A leucine lies exposed on a strand of the target, hydroxyphenylacetyl-CoA thioesterase PaaI, offering a greasy patch in an otherwise largely polar site. The designs below are variants of a 93-residue minibinder against that site. All structures and effects on binding are computed rather than measured, and they may be mistaken.

Target sequence: MNAEEQQAAAERYGRWMAQHDRFANALGIELQQVAPGYCRVSMQVREEMLNAVGMTHGGATFSLADFAFAVASNSHGRTAVALSAQINYPGASRAGDQLVAEAKEASVSGRTGLYNIEVRNQEQRLVAQFTGTVYRRTDNLSEWMNGEKR

Starting binder: MSVEERKEKILSLIMEALRRRGVPFSLTPEKIILAEKGNKVVEIELKPNDSGNFQAFARVKDRKTGEVVLLSAKLKKEGVEEKIDKHLDVVFQ

Predicted structure:
């Protein structure tokens, strides 16, 4: 499959995931770019996403990064499920911030994949750094998109 | 009030916003908006999500560089026109 076909496929997978991920939809997560092994998504921080001291809840930031991770890791068509994720929160954010998560594939080897995700605010300041690994299944995301699974 | 009627209304709003911006466009039988301005070639497709609201997906290709991006906008019943305007400003800047 050539590069143009790989790009078109990644777009179809990313579009389908953005359409059907109920949690991402509830959080208002939106696509900015999708490519093989890559995803950029955005989310505006709302008041209900704040922790008790009025800063963006780490779980909201995690969920944005996790969606970028999911789109990037499933962009090749083989379904991929998270094995592990680790996040660091070097910067704070607040209500009204526009957070952008950018996921980049670091390596893929057989049944595993490694992804690095950075979350930055509208001023390009680093809010979170997320590293995740996936287990790559044998089924294809297209089977789910066509209703052939479960 | 039907899903199809709401889809047609939102498509109409997107096309009107394109018209106000002087962006040439057409609508395919599959209800995909095809728009071009300058080096940008844009396909806009409207999909319902599982919560009953709509998402617009814009595939933007730069004819000169070949670069492609895929953008989405989540469109609720209120504020849809402002959301469309904001996103089209980004696409055609």
């Amino acid at each position: 499959m050539n590069a143009e076909e790989q790009q078109a496929a990644a777009e179809r997978y990313g579009r389908w995931m953005a359409q059907h991920d109920r949690f991402a939809n509830a959080l208002g997560i939106e696509l900015q770019q999708v490519a093989p092994g890559y995803c950029r998504v955005s989310m505006q921080v709302r008041e209900e996403m704040l922790n008790a001291v009025g800063m963006t809840h780490g779980g909201a930031t995690f969920s944005l990064a996790d969606f970028a991770f999911a789109v990037a890791s499933n962009s090749h068509g083989r379904t991929a499920v998270a094995l592990s994720a680790q996040i660091n929160y070097p910067g704070a954010s607040r209500a009204g911030d526009q957070l952008v998560a950018e996921a980049k594939e670091a390596s893929v080897s057989g049944r595993t994949g490694l992804y690095n995700i950075e979350v930055r605010n509208q001023e390009q300041r680093l809010v979170a750094q997320f590293t995740g690994t996936v287990y790559r299944r044998t089924d294809n995301l297209s089977e789910w998109m066509n209703g052939e699974k479960r | 009030m039907s899903v199809e009627e709401r889809k047609e209304k939102i498509l109409s709003l997107i096309m009107e916003a394109l018209r106000r911006r002087g962006v040439p466009f057409s609508l395919t039988p599959e209800k995909i908006i095809l728009a071009e301005k300058g080096n940008k070639v844009v396909e806009i497709e409207l999909k319902p999500n599982d919560s009953g609201n709509f998402q617009a997906f814009a595939r933007v290709k730069d004819r000169k560089t070949g670069e492609v991006v895929l953008l989405s906008a989540k469109l609720k019943k209120e504020g849809v026109e402002e959301k469309i305007d904001k996103h089209l400003d980004v696409v055609f800047q």

That leucine is the target's L31. The binder's fifth strand runs alongside it, with binder L70 and S72 making backbone hydrogen bonds to target Q33 and L31. The binder's fourth strand faces the target helix carrying E11, R15 and A18, and the preceding loop lies near target H20 and R22. Each design is made from the best so far, called the parent, and compared with it.

## Design 1: R59Y

Can tyrosine replace arginine on the binder's fourth strand? R59Y brings a large predicted loss. In the parent, R59 rests against target E11 and forms a salt bridge with it. Tyrosine has no positive charge to offer the glutamate, which may be why the design finds no reliable placement on the target.

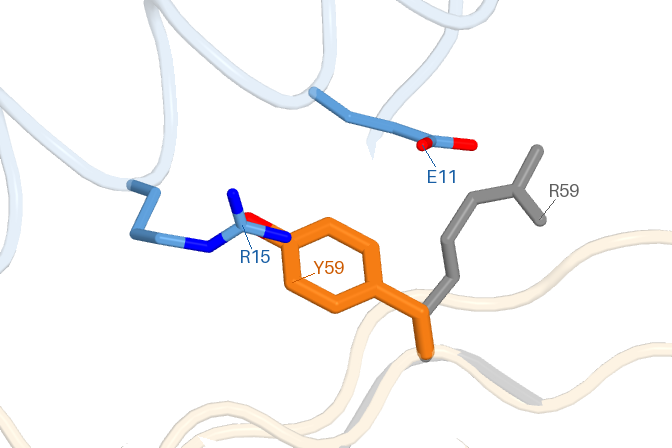
R59Y laid onto the parent's pose, with the old side chain in gray, the new one in orange, and target E11 and R15 in blue. Throughout, dashed lines are the polar contacts of just the one model drawn; only those that persist from model to model count as bonds in the text.

## Design 2: V68I and K74T

What happens when the fifth strand takes both V68I and K74T? The design is more likely to bind, by the model, and becomes the parent. Binder V68 only grazes the target, whereas I68 makes a backbone hydrogen bond to target Q33. T74 gives up the lysine's hydrogen bonds to target N25 and I29 but keeps its backbone bond to E30. Binder N49 and D50 also gain contacts with target Q19. Better backbone pairing may outweigh the lost side-chain contacts, though neither mutation can be credited alone.

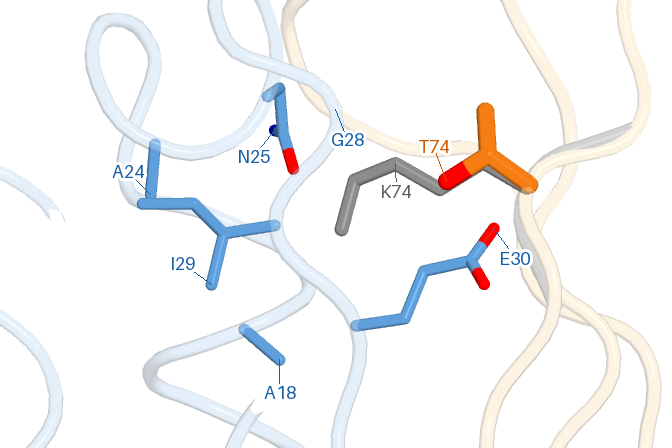
K74T beside target N25, G28, I29 and E30.

## Design 3: R59Y

How does R59Y fare in this new parent? It makes binding far less likely, by the model. The salt bridge to target E11 is removed and the binder's position becomes uncertain, so the fifth-strand mutations do not appear to compensate.

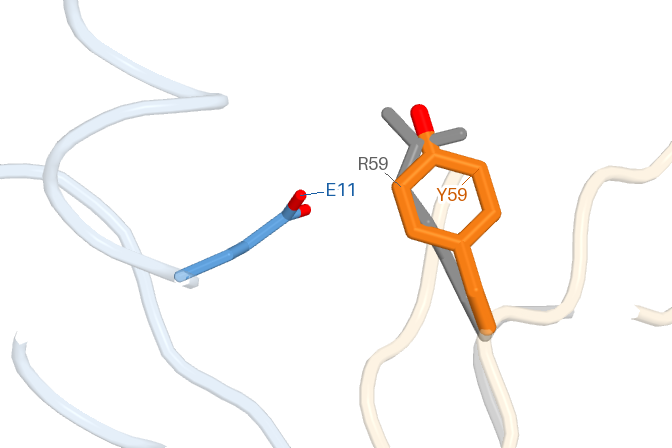
R59Y facing target E11.

## Design 4: S51H and A73L

What do larger side chains do, with S51H in the loop and A73L on the fifth strand? Together they cause a large predicted loss. In the parent, S51 skims target R22, N25 and A26, and A73 hardly reaches target E30. The design has no dependable bound structure, and those faint contacts do not reveal which mutation is responsible.

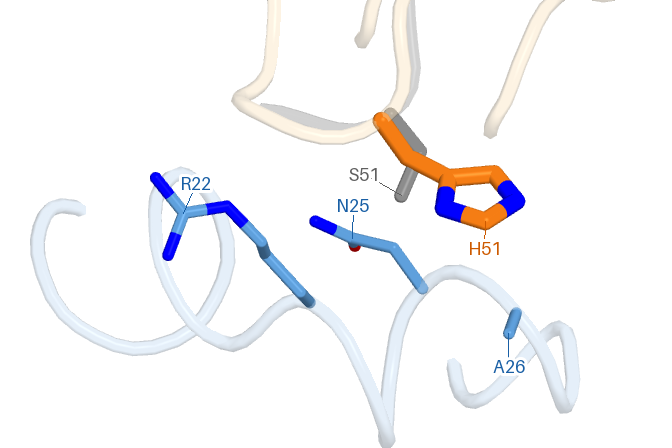
S51H near target R22, N25 and A26.

## Design 5: R59K

Is the outcome different with R59K, which keeps the positive charge? No, the predicted loss is again large. Lysine could in principle pair with target E11, yet the model cannot place this design with confidence. Charge alone seems insufficient, and arginine's longer reach and flat, hydrogen-bonding tip may matter too.

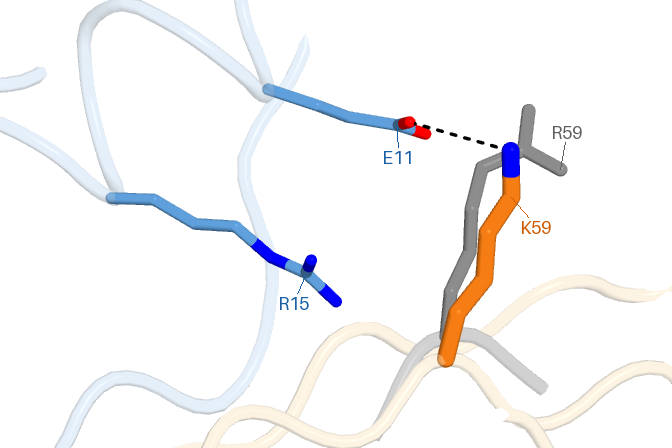
R59K with target E11 and R15.

## Design 6: R59N and A73H

How about R59N combined with A73H? By the model, this design is much less likely to bind, and no clear arrangement emerges. Asparagine is short and neutral, so it cannot restore the salt bridge to target E11. That fits the other losses at binder position 59, although histidine in place of the small alanine near target E30 may contribute.

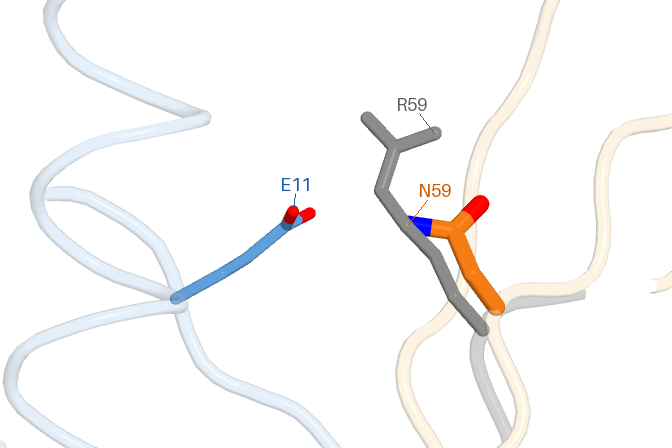
R59N opposite target E11.

## Design 7: L71Q

Does L71Q, on the fifth strand, suit this polar site? The mutation gives a large predicted loss, leaving no trustworthy complex. Binder L71 lies against target Q32, between the binder residues that pair with the target's backbone. Its hydrophobic bulk may steady this stretch in a way that glutamine cannot.

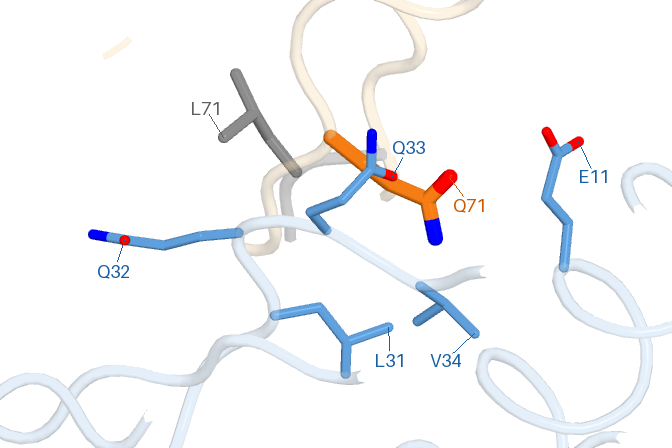
L71Q laid onto the parent's pose, with target L31, Q32, Q33 and V34.

## Design 8: D50Q and T74Y

What follows from D50Q in the loop and T74Y on the fifth strand? The pair is less likely to bind, by the model. Y74 adds hydrogen bonds to target N25 and the I29 backbone, much as the original lysine did. Q50 stays against target H20 and R22 but loses the aspartate's hydrogen bonds to Q19 and H20, along with its negative charge. The loop may lose more than the strand gains, though the effects are not separated.

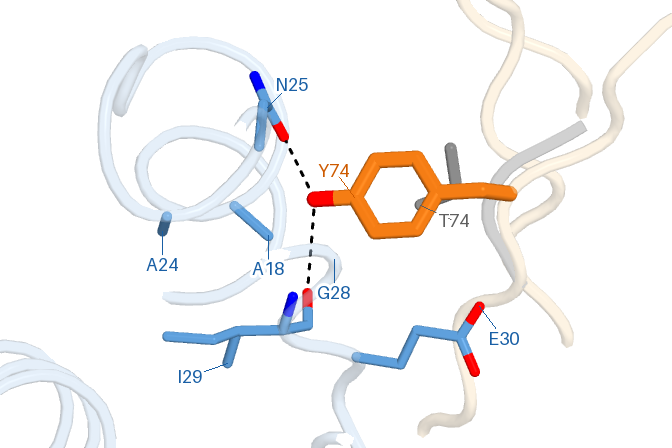
T74Y alongside target N25, G28, I29 and E30.

## Design 9: L71Y and T74L

And if the fifth strand carries L71Y and T74L? Predicted binding is about the same, so the parent stays. Y71 leans on target Q32 as leucine does, and L74 retains the backbone hydrogen bond to target E30. Elsewhere, binder Q55 gains a hydrogen bond to target N25 while binder D50 loses its bond to target Q19. Tyrosine's ring may supply the nonpolar surface that glutamine lacks at position 71.

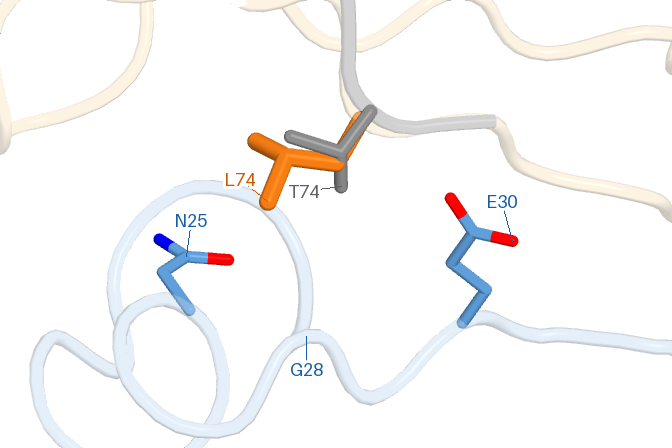
T74L near target N25, G28 and E30.

## Design 10: F57Y and V69K

What comes of pairing F57Y on the fourth strand with V69K on the fifth? The result is a large predicted loss, with no settled binding mode. The parent's F57 nestles among target R15, A18 and L31, while its V69 only brushes target Q32 and Q33. An added hydroxyl may fit poorly in that nonpolar patch, but the lysine could also be at fault.

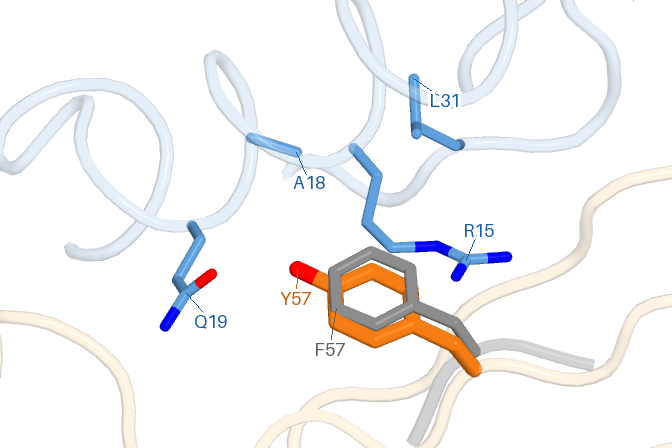
F57Y among target R15, A18, Q19 and L31.

## Design 11: F57H

Can another ring serve, with F57H alone? The model makes this design far less likely to bind and cannot position it reliably. Histidine is smaller and more polar than phenylalanine, so it probably makes a poor cover for target A18, L31 and the hydrocarbon stem of R15.

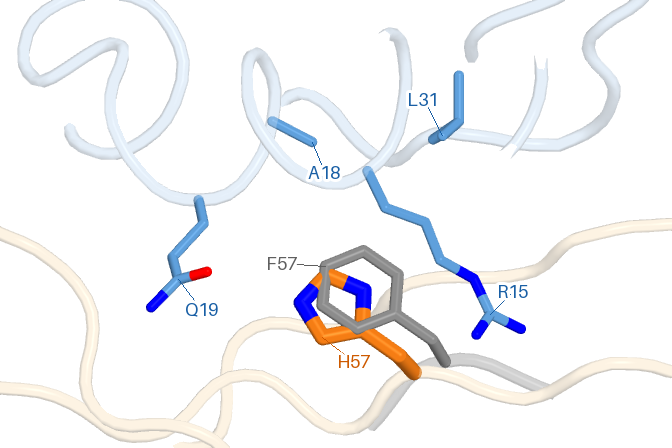
F57H with target R15, A18, Q19 and L31.

## Design 12: S51L

What does S51L do in the loop? It brings a large predicted gain, and this design becomes the parent. Where serine makes only glancing contact, leucine settles against target R22, N25 and A26, plausibly burying the alanine and the carbon-rich parts of its neighbours. Binder Q55 also hydrogen-bonds to target N25, but that bond appears in designs 8 and 9 without a gain. The earlier histidine here is more polar, though its pairing with A73L prevents a clean comparison.

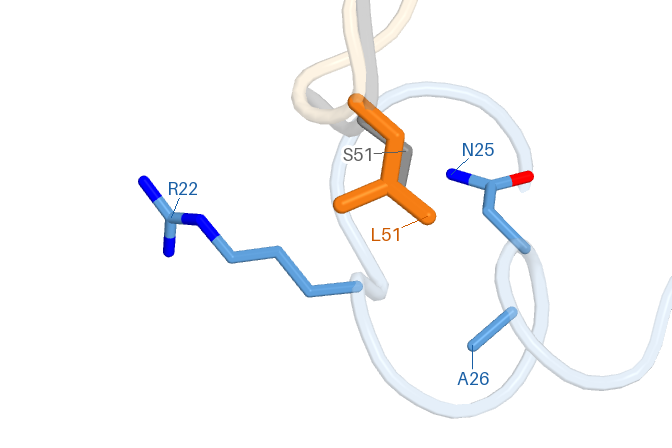
S51L beside target R22, N25 and A26.

## Design 13: R59H and S72H

How does the new parent respond to R59H with S72H? It suffers a large predicted loss and no longer takes up a definite position. R59H removes the arginine that pairs with target E11. Binder S72 sits against target L31 and hydrogen-bonds to its backbone, where a bulky ring might push the strands apart. Either mutation could account for the result.

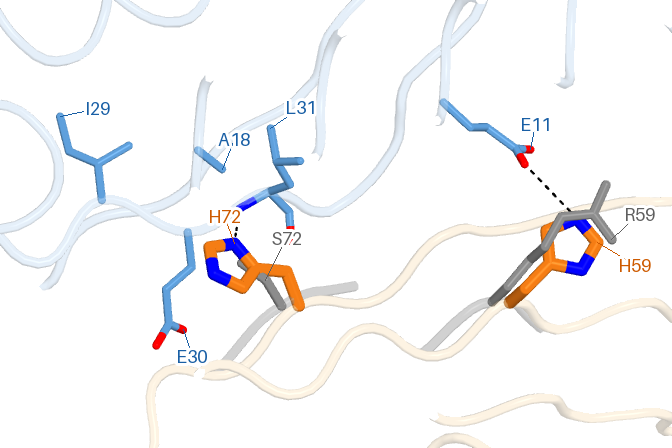
S72H and R59H with target E11, A18, I29, E30 and L31.

## Design 14: V69S

Does V69S, a small polar substitution on the fifth strand, matter? The predicted chance of binding is essentially unchanged, and the parent is kept. Serine has less contact than valine with target Q33, and binder L70 loses a backbone hydrogen bond to that residue. The valine's contribution therefore seems dispensable.

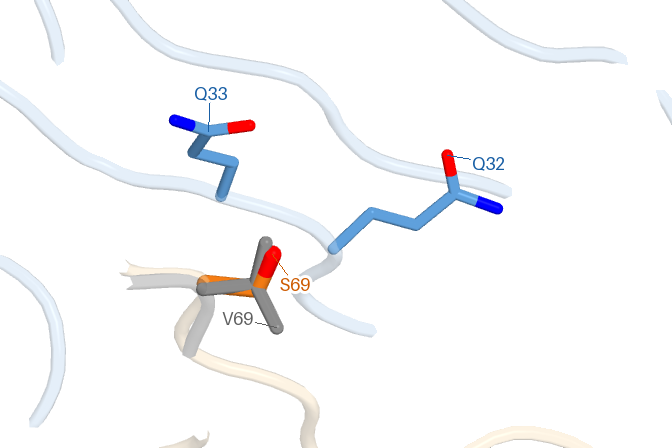
V69S next to target Q32 and Q33.

## Design 15: V3E

What about adding a negative charge to the binder's first helix with V3E? There is no appreciable predicted gain or loss, so the parent remains. Neither valine nor glutamate makes lasting contact with the target, which probably explains the indifference.

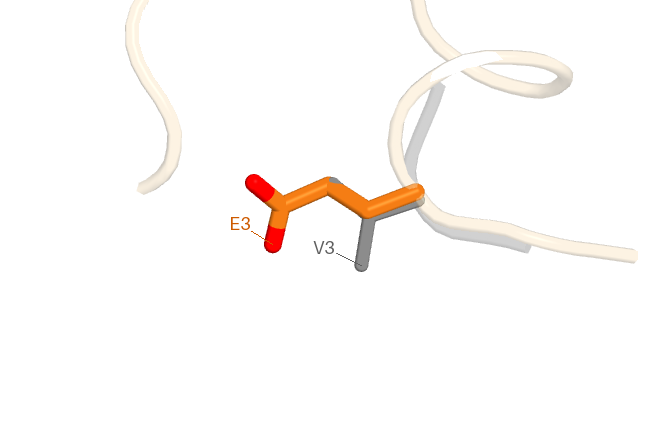
V3E, with no target residue close enough to be drawn.

## Design 16: F57M and K61R

How do F57M and K61R play out on the fourth strand? Binding is much less likely, by the model. M57 still touches target R15 but loses the ring's contacts with A18 and L31, and binder L70 also slips off target L31. Binder K61 scarcely meets target E4, and R61 has no steady partner. The loosened packing points toward methionine, although the pair does not isolate it.

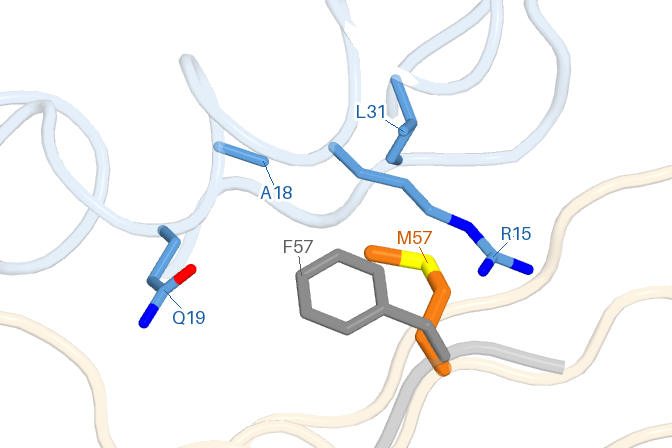
F57M near target R15, A18, Q19 and L31.

## What the target wants

The best design overall is design 12, which carries S51L, V68I and K74T. By the model, it is far more likely to bind than the start.

Its sequence: MSVEERKEKILSLIMEALRRRGVPFSLTPEKIILAEKGNKVVEIELKPNDLGNFQAFARVKDRKTGEIVLLSATLKKEGVEEKIDKHLDVVFQ

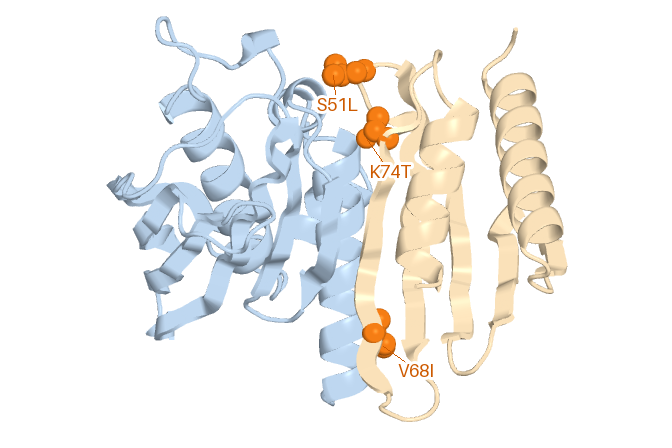
The whole final complex, with the target in pale blue, the binder in pale orange, and the side chains that differ from the start as orange spheres.

The predictions favor a binder strand paired with the target's backbone from L31 to Q33, supported by hydrophobic side chains. Binder F57 and L70 cover target L31, leucine at binder position 51 meets target R22, N25 and A26, and leucine or possibly tyrosine at binder position 71 lies against target Q32. Among polar contacts, they favor arginine specifically at binder position 59, opposite target E11. Keeping binder D50, S72 and A73 also looks prudent, and I68 with T74 is preferred to the starting pair, though all of that evidence comes from combined mutations.

The predictions argue against replacing binder R59, even with lysine, exchanging F57 for a more polar or flexible side chain, or putting glutamine at position 71. They leave more freedom at binder position 3, away from the interface, and at position 69, which accepts serine.